Q: How does a binder grip a helical surface made largely of alanine, leucine, threonine and asparagine, where there is no charged side chain to pair with? That is the problem posed by this site on a PEP-CTERM protein-sorting domain-containing protein from Sphingomonas. The binder is a nanobody.

Target: MRKFALAAAAAFAAVTLPGAASASVTITSYVGDPGFLTGTLHYTTANKTQDVGIGRFHLTGTEQPGNTAVDYFTYCADILNNIHTGSFDLISGSAFITDAAKRGQIITLLSNTNPLLAAATGATAKNISAATQMAIWEVLYETSGTYSLSGGNLFITGGNSAAARTLADTYLANLSGLWTNDGSQQLSVLYAKKNQSQIFLSAVPEPATWAMMIGGFGLVGGAMRRSRRKAAMPVLA

Starting nanobody: DVQLVESGGGLVQPGGSLRLSCAASESISSNDILAWYRQGPGEQRELVAVIISEDLTLYADSVKGRFTISRDNAKNMVYLLMSNLRPEDTAVYYCNRGANSPWGQGTQVTVSS

Backbone model:
């Protein structure tokens, strides 16, 4: 709460001036969490074929200014760069994915798969994690007009990802019908031009929550309840 | 909004079997990702089994080989057949169509001698 949810110390970030300006994040460690499945990524637009690990990352590092420890659960949003440690800019999803429909689809995808993954363990978690990663790649890079991990200009073959590929196609089908989002979440991006940009979901602050937090000391001072904190901006995967 | 109602829980001895049922208020699509979860006392809700199609099922390692998830789209039903039950399987079991769908009341399974 106080370290990552210390939005109170970043209360002036709520005026969004610092949020519009990039924060600097240095990533010092990255691992697959719950672990990767494998496959061969084909991106015909760039004549790319590469054996890859597929799944969610756990990144750790520090945010500047302040040298505050941070960690993130993220997905790869850049198939043209390999990930390594180093500096990233924390930017908005709208700055990175300008296509509002694609951005909305990724928000919908993560809103539905993050809770599923959080409840999963073992091989099931790896399949959910890898399926989410592949669906993100397909939304970002597929241009044929039809999402499919077995066709088009982005597809995956081989490895131990066959069940995850079937699951990802189901995710993609649900983006056009069954799945919704309630507008409470937005995308955040760890961006780097010569590193693998990473995406994750973050909360959109509600105006009513702001009003209640501002007025809360007044109401509590009236001998009511002793609420000490309100909604933070958590990024938990 | 689809409502999902769980039933079929109860008290059972170790090694026993139960079949849980989940009735949906609306038609279940072939694209639905249907799942059973459980929550033991003081624990977080955990994913037990997922069914996407008749051909794709995923299980938590702790139940793999003992539990079987299935669906009957014509009846709008999801099932969890639990075999060789253990005391650690004691929990409230929930069925859900996605994390953004409302949770039902669940059905209690108690494995005790």
């Amino acid at each position: 709460m106080r370290k990552f949810a210390l939005a109170a110390a970043a209360a002036f970030a709520a005026v969004t001036l610092p949020g519009a300006a990039s924060a600097s994040v240095t990533i010092t460690s990255y691992v697959g969490d719950p672990g990767f499945l494998t496959g061969t990524l084909h991106y015909t637009t760039a004549n790319k074929t590469q054996d890859v690990g597929i799944g969610r990352f756990h990144l750790t590092g520090t945010e500047q200014p302040g040298n505050t420890a941070v960690d993130y659960f993220t997905y790869c949003a850049d198939i043209l760069n390999n990930i390594h440690t180093g500096s990233f800019d924390l930017i908005s999803g709208s700055a990175f994915i300008t296509d509002a429909a694609k951005r909305g689809q990724i928000i919908t995808l993560l809103s539905n798969t993050n809770p599923l993954l959080a409840a999963a363990t073992g091989a099931t978690a790896k399949n959910i994690s890898a399926a989410t990663q592949m669906a993100i790649w397909e939304v970002l890079y597929e241009t044929s007009g039809t999402y499919s991990l077995s066709g088009g200009n982005l597809f995956i073959t081989g490895g131990n990802s066959a069940a995850a590929r079937t699951l990802a196609d189901t995710y993609l089908a649900n983006l056009s019908g069954l799945w919704t989002n309630d507008g409470s979440q937005q995308l955040s991006v760890l961006y780097a031009k010569k590193n693998q940009s990473q995406i994750f979901l973050s909360a959109v602050p509600e105006p009513a929550t702001w009003a209640m937090m501002i007025g809360g000391f007044g109401l509590v001072g009236g001998a009511m309840r002793r609420s000490r904190r309100k909604a933070a901006m958590p990024v938990l995967a | 909004d689809v409502q999902l109602v769980e039933s079929g829980g109860g008290l059972v001895q170790p090694g026993g079997s139960l079949r849980l049922s989940c009735a949906a208020s609306e038609s279940i699509s072939s694209n639905d990702i249907l799942a059973w979860y459980r929550q033991g006392p003081g624990e977080q809700r955990e994913l037990v089994a997922v069914i996407i199609s008749e051909d794709l099922t995923l299980y938590a390692d702790s139940v793999k080989g003992r539990f079987t998830i299935s669906r009957d789209n014509a009846k709008n039903m999801v099932y969890l057949l639990m075999s060789n039950l253990r005391p650690e399987d004691t929990a409230v079991y929930y069925c859900n169509r996605g994390a953004n769908s409302p949770w039902g009341q669940g059905t209690q399974v108690t494995v005790s001698s």

A: In general, by fitting nonpolar surfaces together and adding well-placed hydrogen bonds. Every structure and binding outcome here is computed, and none has been checked by experiment.

Numbering runs sequentially along each chain, with no antibody scheme. In the starting model, the nanobody's CDR1 lies against target T170, Y171, N174 and W179. CDR2 covers T124, N127 and the helix face from A163 to T170, while CDR3 reaches N112 and P115. The binder's framework contributes too, with Y37 and L47 meeting the target around A119.

Q: Binder L58, in CDR2, rests against target T124 and N127. Does L58I help or hurt?

A: It hurts, by prediction, so the starting sequence remains the working design. The mutant cannot be placed reliably on the target, leaving its contacts unknown. Isoleucine branches closer to the backbone than leucine, which may spoil the fit.

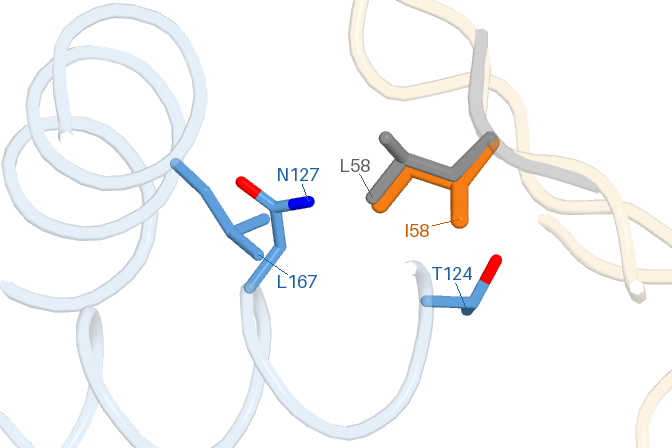
L58I laid onto the earlier design's pose, with the old side chain gray, the new one orange, and target T124, N127 and L167 blue. Only one of the repeated predictions is pictured each time, with dashes for its possible hydrogen bonds; some don't hold up in repeat predictions, and the text doesn't count them.

Q: Its neighbour T57 makes no consistent contact with the target. Could T57R give the binder a tighter hold?

A: Yes, a tighter hold is predicted, and T57R enters the working design. The arginine finds no lasting partner either, and binder L58 loses its contact with target N127. The contacts do not explain the gain.

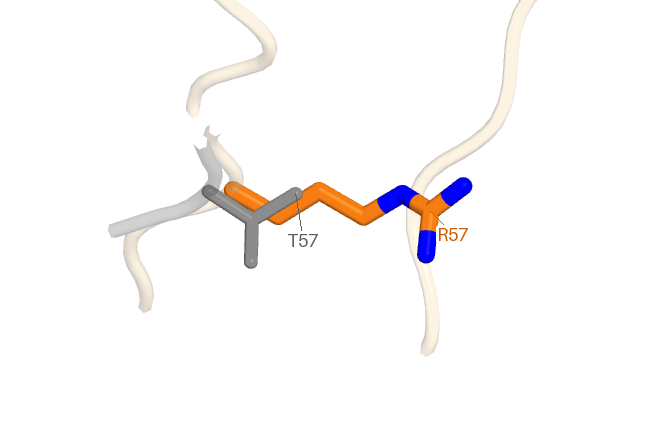
The T57R replacement, with no target residue near enough to be drawn.

Q: Binder Y59, also in CDR2, hydrogen-bonds through its backbone to target T124. Does the Y59Q mutant bind less or more avidly than the working design?

A: Far less avidly, the prediction says, so tyrosine stays. No dependable bound arrangement emerges. Glutamine has the same backbone atoms to offer, so the side chain may matter indirectly, perhaps by positioning this stretch of chain.

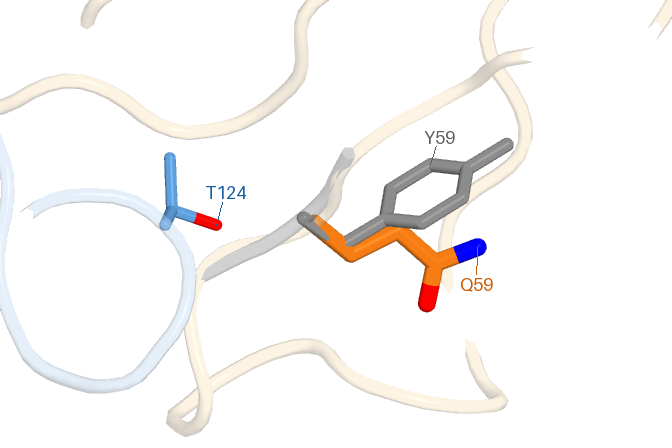
Y59Q laid onto the earlier design's pose, beside target T124.

Q: In CDR1, binder D32 just grazes target L178. Is it true, as my colleague thinks, that the D32N mutant binds more poorly than the working design?

A: Yes, it is predicted to bind far more poorly and is dropped. Its position on the target becomes uncertain. Asparagine is about the size of aspartate but neutral, which suggests that the negative charge matters, although no charged partner appears among the contacts.

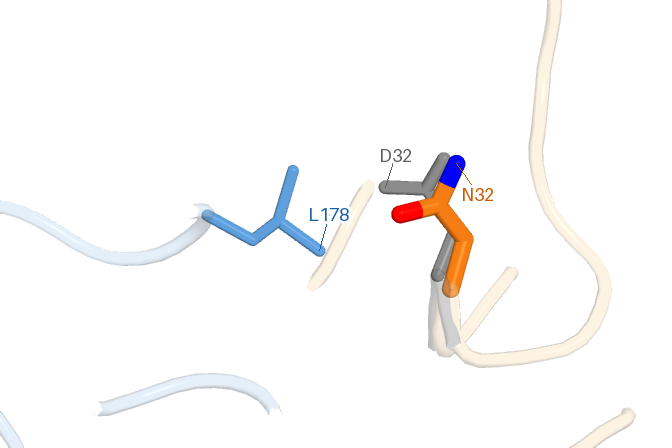
The D32N replacement, shown with target L178.

Q: Back at binder Y59, with its backbone bond to target T124, would you call Y59V a stronger or weaker binder?

A: Much weaker, as computed, and it is not kept. The model finds no convincing way to seat it. A short side chain that branches near the backbone may support the local structure poorly.

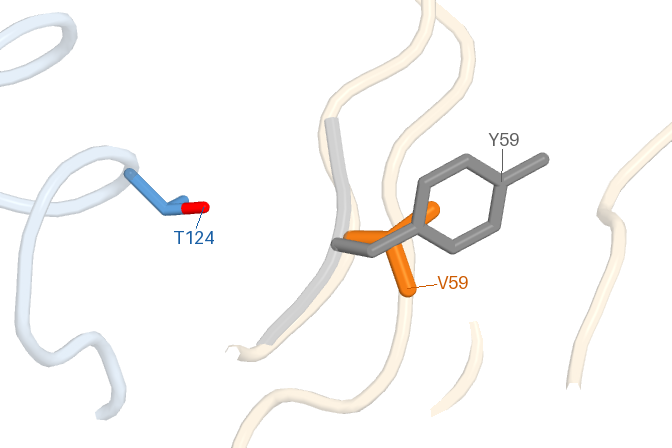
The Y59V replacement, shown with target T124.

Q: Binder L56, in CDR2, lies against target A163 and T166 in the working design. Following L56I, how does binding compare?

A: Predicted binding is worse, so leucine stays. Isoleucine still reaches both A163 and T166, so no lost partner accounts for the drop. Leucine's shape may simply match this helix face better.

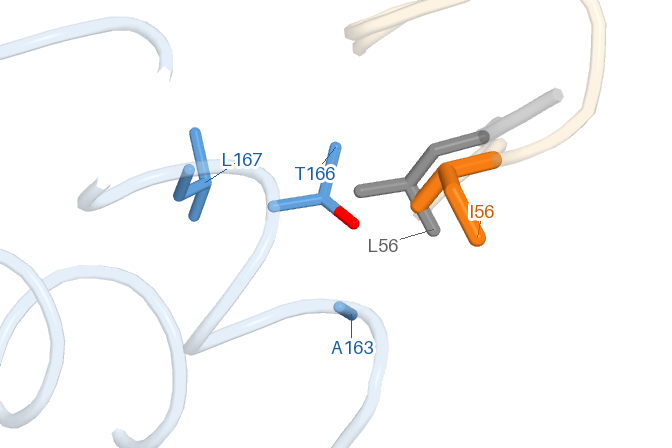
The L56I replacement, with target A163, T166 and L167.

Q: Binder I33, in CDR1, nestles against target T170, Y171 and W179. Does I33Y help or hurt?

A: It hurts badly in the prediction and is set aside. There is no trustworthy complex from which to read new contacts. A plausible reason is that a large ring with a hydroxyl does not fit where isoleucine meets the target's aromatic side chains.

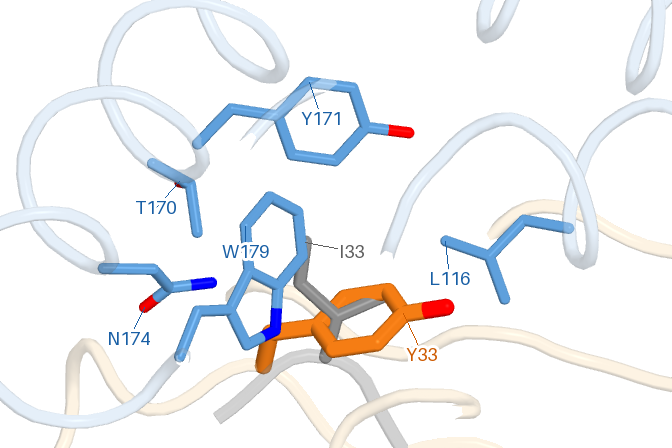
The I33Y replacement among target L116, T170, Y171, N174 and W179.

Q: Could I33L, changing that same isoleucine against target T170, Y171 and W179, give a tighter hold?

A: No, the modelled hold is far looser, and I33 is retained. This mutant also lacks a well-defined placement. Leucine matches isoleucine in size and is similarly nonpolar, so the two replacements together suggest that this spot depends on isoleucine's particular shape.

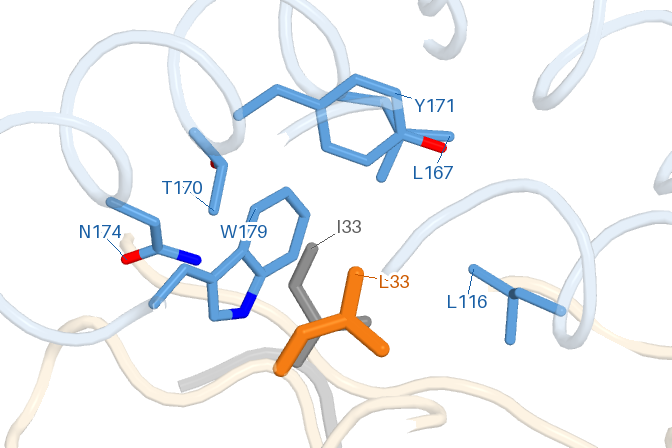
The I33L replacement among target L116, L167, T170, Y171, N174 and W179.

Q: In the working design, binder N100 in CDR3 only brushes target S111, N112 and T180. Does the N100K mutant bind less or more avidly?

A: More avidly, by prediction, so N100K joins T57R in the working design. The lysine settles against target N112. Its longer, flexible chain probably turns a glancing contact into a fuller one while keeping a polar tip among polar neighbours.

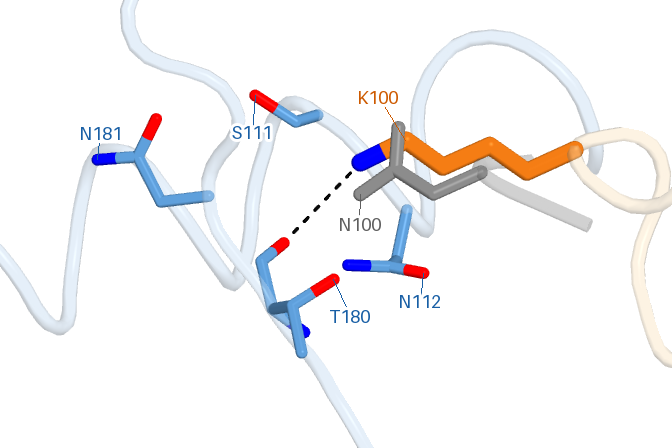
The N100K replacement, with target S111, N112, T180 and N181.

Q: Y59E puts an acid at the binder position whose backbone bonds to target T124. My colleague expects poorer binding than the working design. Is that so?

A: Yes, predicted binding is much poorer, and the replacement is discarded. The mutant has no clear binding geometry. Glutamate may fail to support this segment as tyrosine does, and charge alone is an unlikely explanation, since neutral glutamine and valine also fare badly.

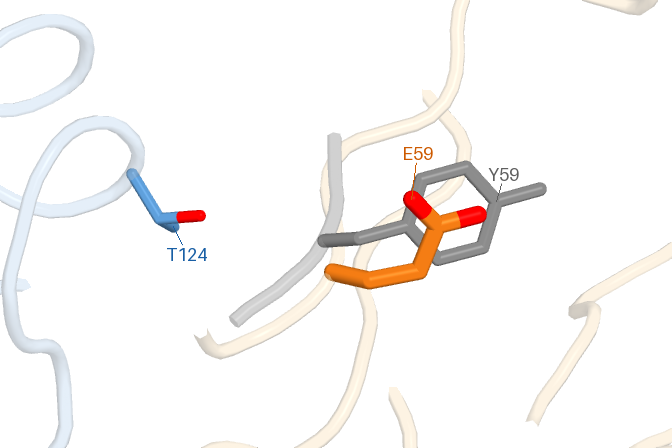
The Y59E replacement, shown with target T124.

Q: Binder D32 has only its light touch on target L178. If D32E were made, would you call the result stronger or weaker?

A: Stronger, as modelled, and the working design now carries T57R+N100K+D32E. Glutamate skims target W179 as well as L178. It keeps the charge that asparagine removes and reaches a little farther, which may be the benefit, though such faint contacts are thin evidence.

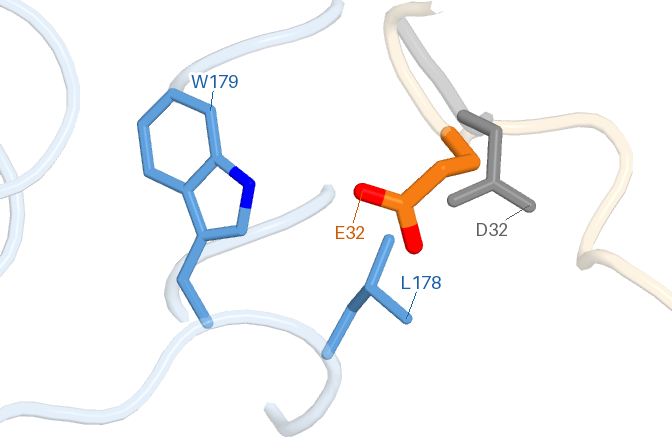
The D32E replacement, with target L178 and W179.

Q: Binder A99, in CDR3, sits against target P115. Following A99L, how does the binder compare with the working design?

A: It is expected to bind far worse, so alanine stays. Leucine still meets P115 and gains no other partner. The contacts leave the cause open, but extra bulk at a close approach could keep the surrounding surfaces from seating well.

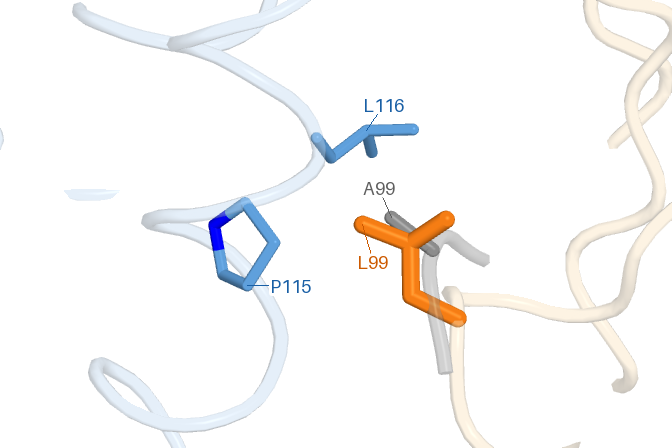
The A99L replacement, with target P115 and L116.

Q: Binder L56 now contacts target A163, T166 and L167. Does L56R help or hurt?

A: It hurts greatly, according to the prediction, and is not adopted. Where the mutant would sit is unresolved. Arginine probably suits this mostly nonpolar patch poorly, and the isoleucine result suggests that shape matters here as well as polarity.

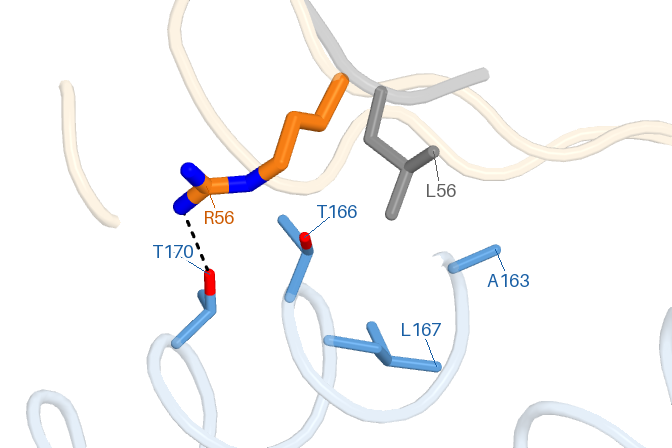
The L56R replacement, with target A163, T166, L167 and T170.

Q: Next door in CDR2, binder D55 has no persistent target contact. Could D55K give a tighter hold?

A: Yes, a far tighter predicted hold, and D55K is added to the working design. The lysine makes only glancing contact with target T166, while binder I52 loses its contact with target L167. That hardly explains so large a gain. Reversing the charge might alter the loop's shape or its longer-range electrostatics, but this mutant cannot separate losing aspartate from gaining lysine.

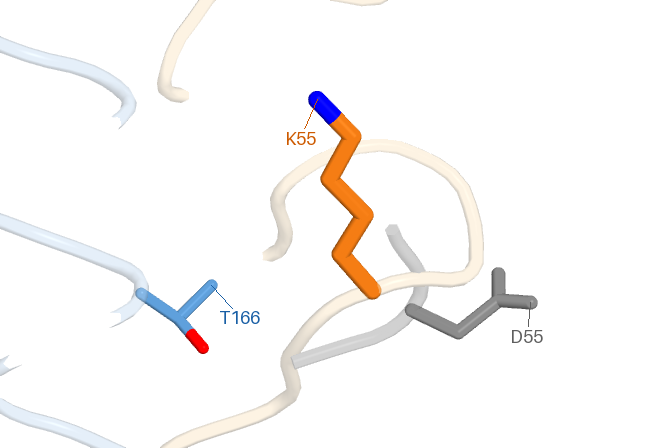
The D55K replacement, shown with target T166.

Q: Binder Y59 still makes its backbone hydrogen bond to target T124. Does the Y59R mutant bind less or more avidly than the working design?

A: About equally avidly, as computed, and the working design keeps tyrosine. Arginine preserves the backbone bond to T124, so an aromatic ring is not essential. Its long chain and flat end group may stand in for tyrosine where glutamine, valine and glutamate cannot. However, replacements adopted since those mutants could also make the position more forgiving.

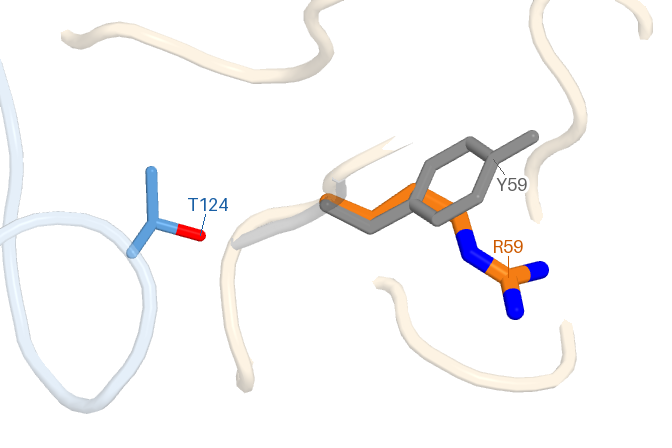
The Y59R replacement, shown with target T124.

Q: Binder I52, in CDR2, leans on target T170. Is my colleague correct to expect that I52H binds more poorly than the working design?

A: Yes, far more poorly in the prediction, so I52 stays. No reliable model of the bound mutant results. Histidine's flat, polar ring is probably a poor substitute for a compact nonpolar side chain against this helix.

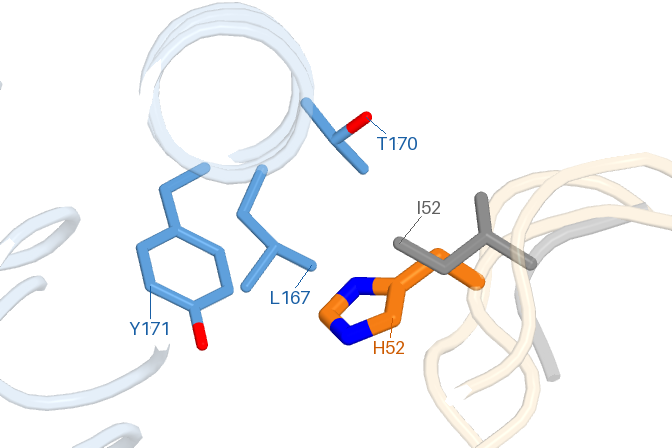
The I52H replacement, with target L167, T170 and Y171.

Q: Which design comes out best overall?

A: The one carrying D32E+D55K+T57R+N100K. It is predicted to bind far better than the starting nanobody, and its interface is modelled with confidence.

Final nanobody: DVQLVESGGGLVQPGGSLRLSCAASESISSNEILAWYRQGPGEQRELVAVIISEKLRLYADSVKGRFTISRDNAKNMVYLLMSNLRPEDTAVYYCNRGAKSPWGQGTQVTVSS

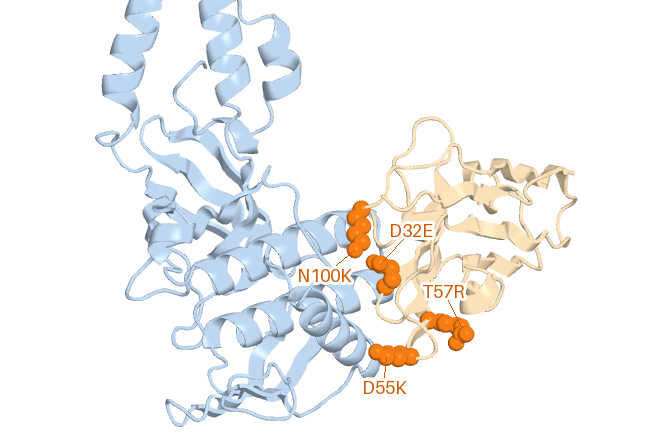
The whole final complex, with the target pale blue, the binder pale orange, and side chains that differ from the start as orange spheres.

Q: What does this target want from a binder?

A: The predictions favor a closely fitted nonpolar centre: binder I33 against target T170, Y171 and W179, I52 against T170, L56 against A163, T166 and L167, L58 against T124, and a small A99 against P115. Backbone hydrogen bonds tie binder N31 to target N174, L47 to A119, and Y59 to T124. Binder S29, Y37 and L47 also supply packing, though no replacement tests them.

Around that centre, the predictions favor long, charged side chains on the binder: glutamate at 32, lysine at 55, arginine at 57, and lysine at 100, which in the final model hydrogen-bonds to the backbone of target L178. All these gains come where the replaced residue has little or no contact in the working design, and the new contacts explain them only in part.

The predictions argue against exchanging leucine and isoleucine at binder positions 33, 56 or 58, adding bulk at 33 or 99, putting histidine at 52 or arginine at 56, and neutralizing the acid at 32. At 59 they favor keeping tyrosine, with arginine a comparable alternative in the final design, and avoiding glutamine, valine and glutamate.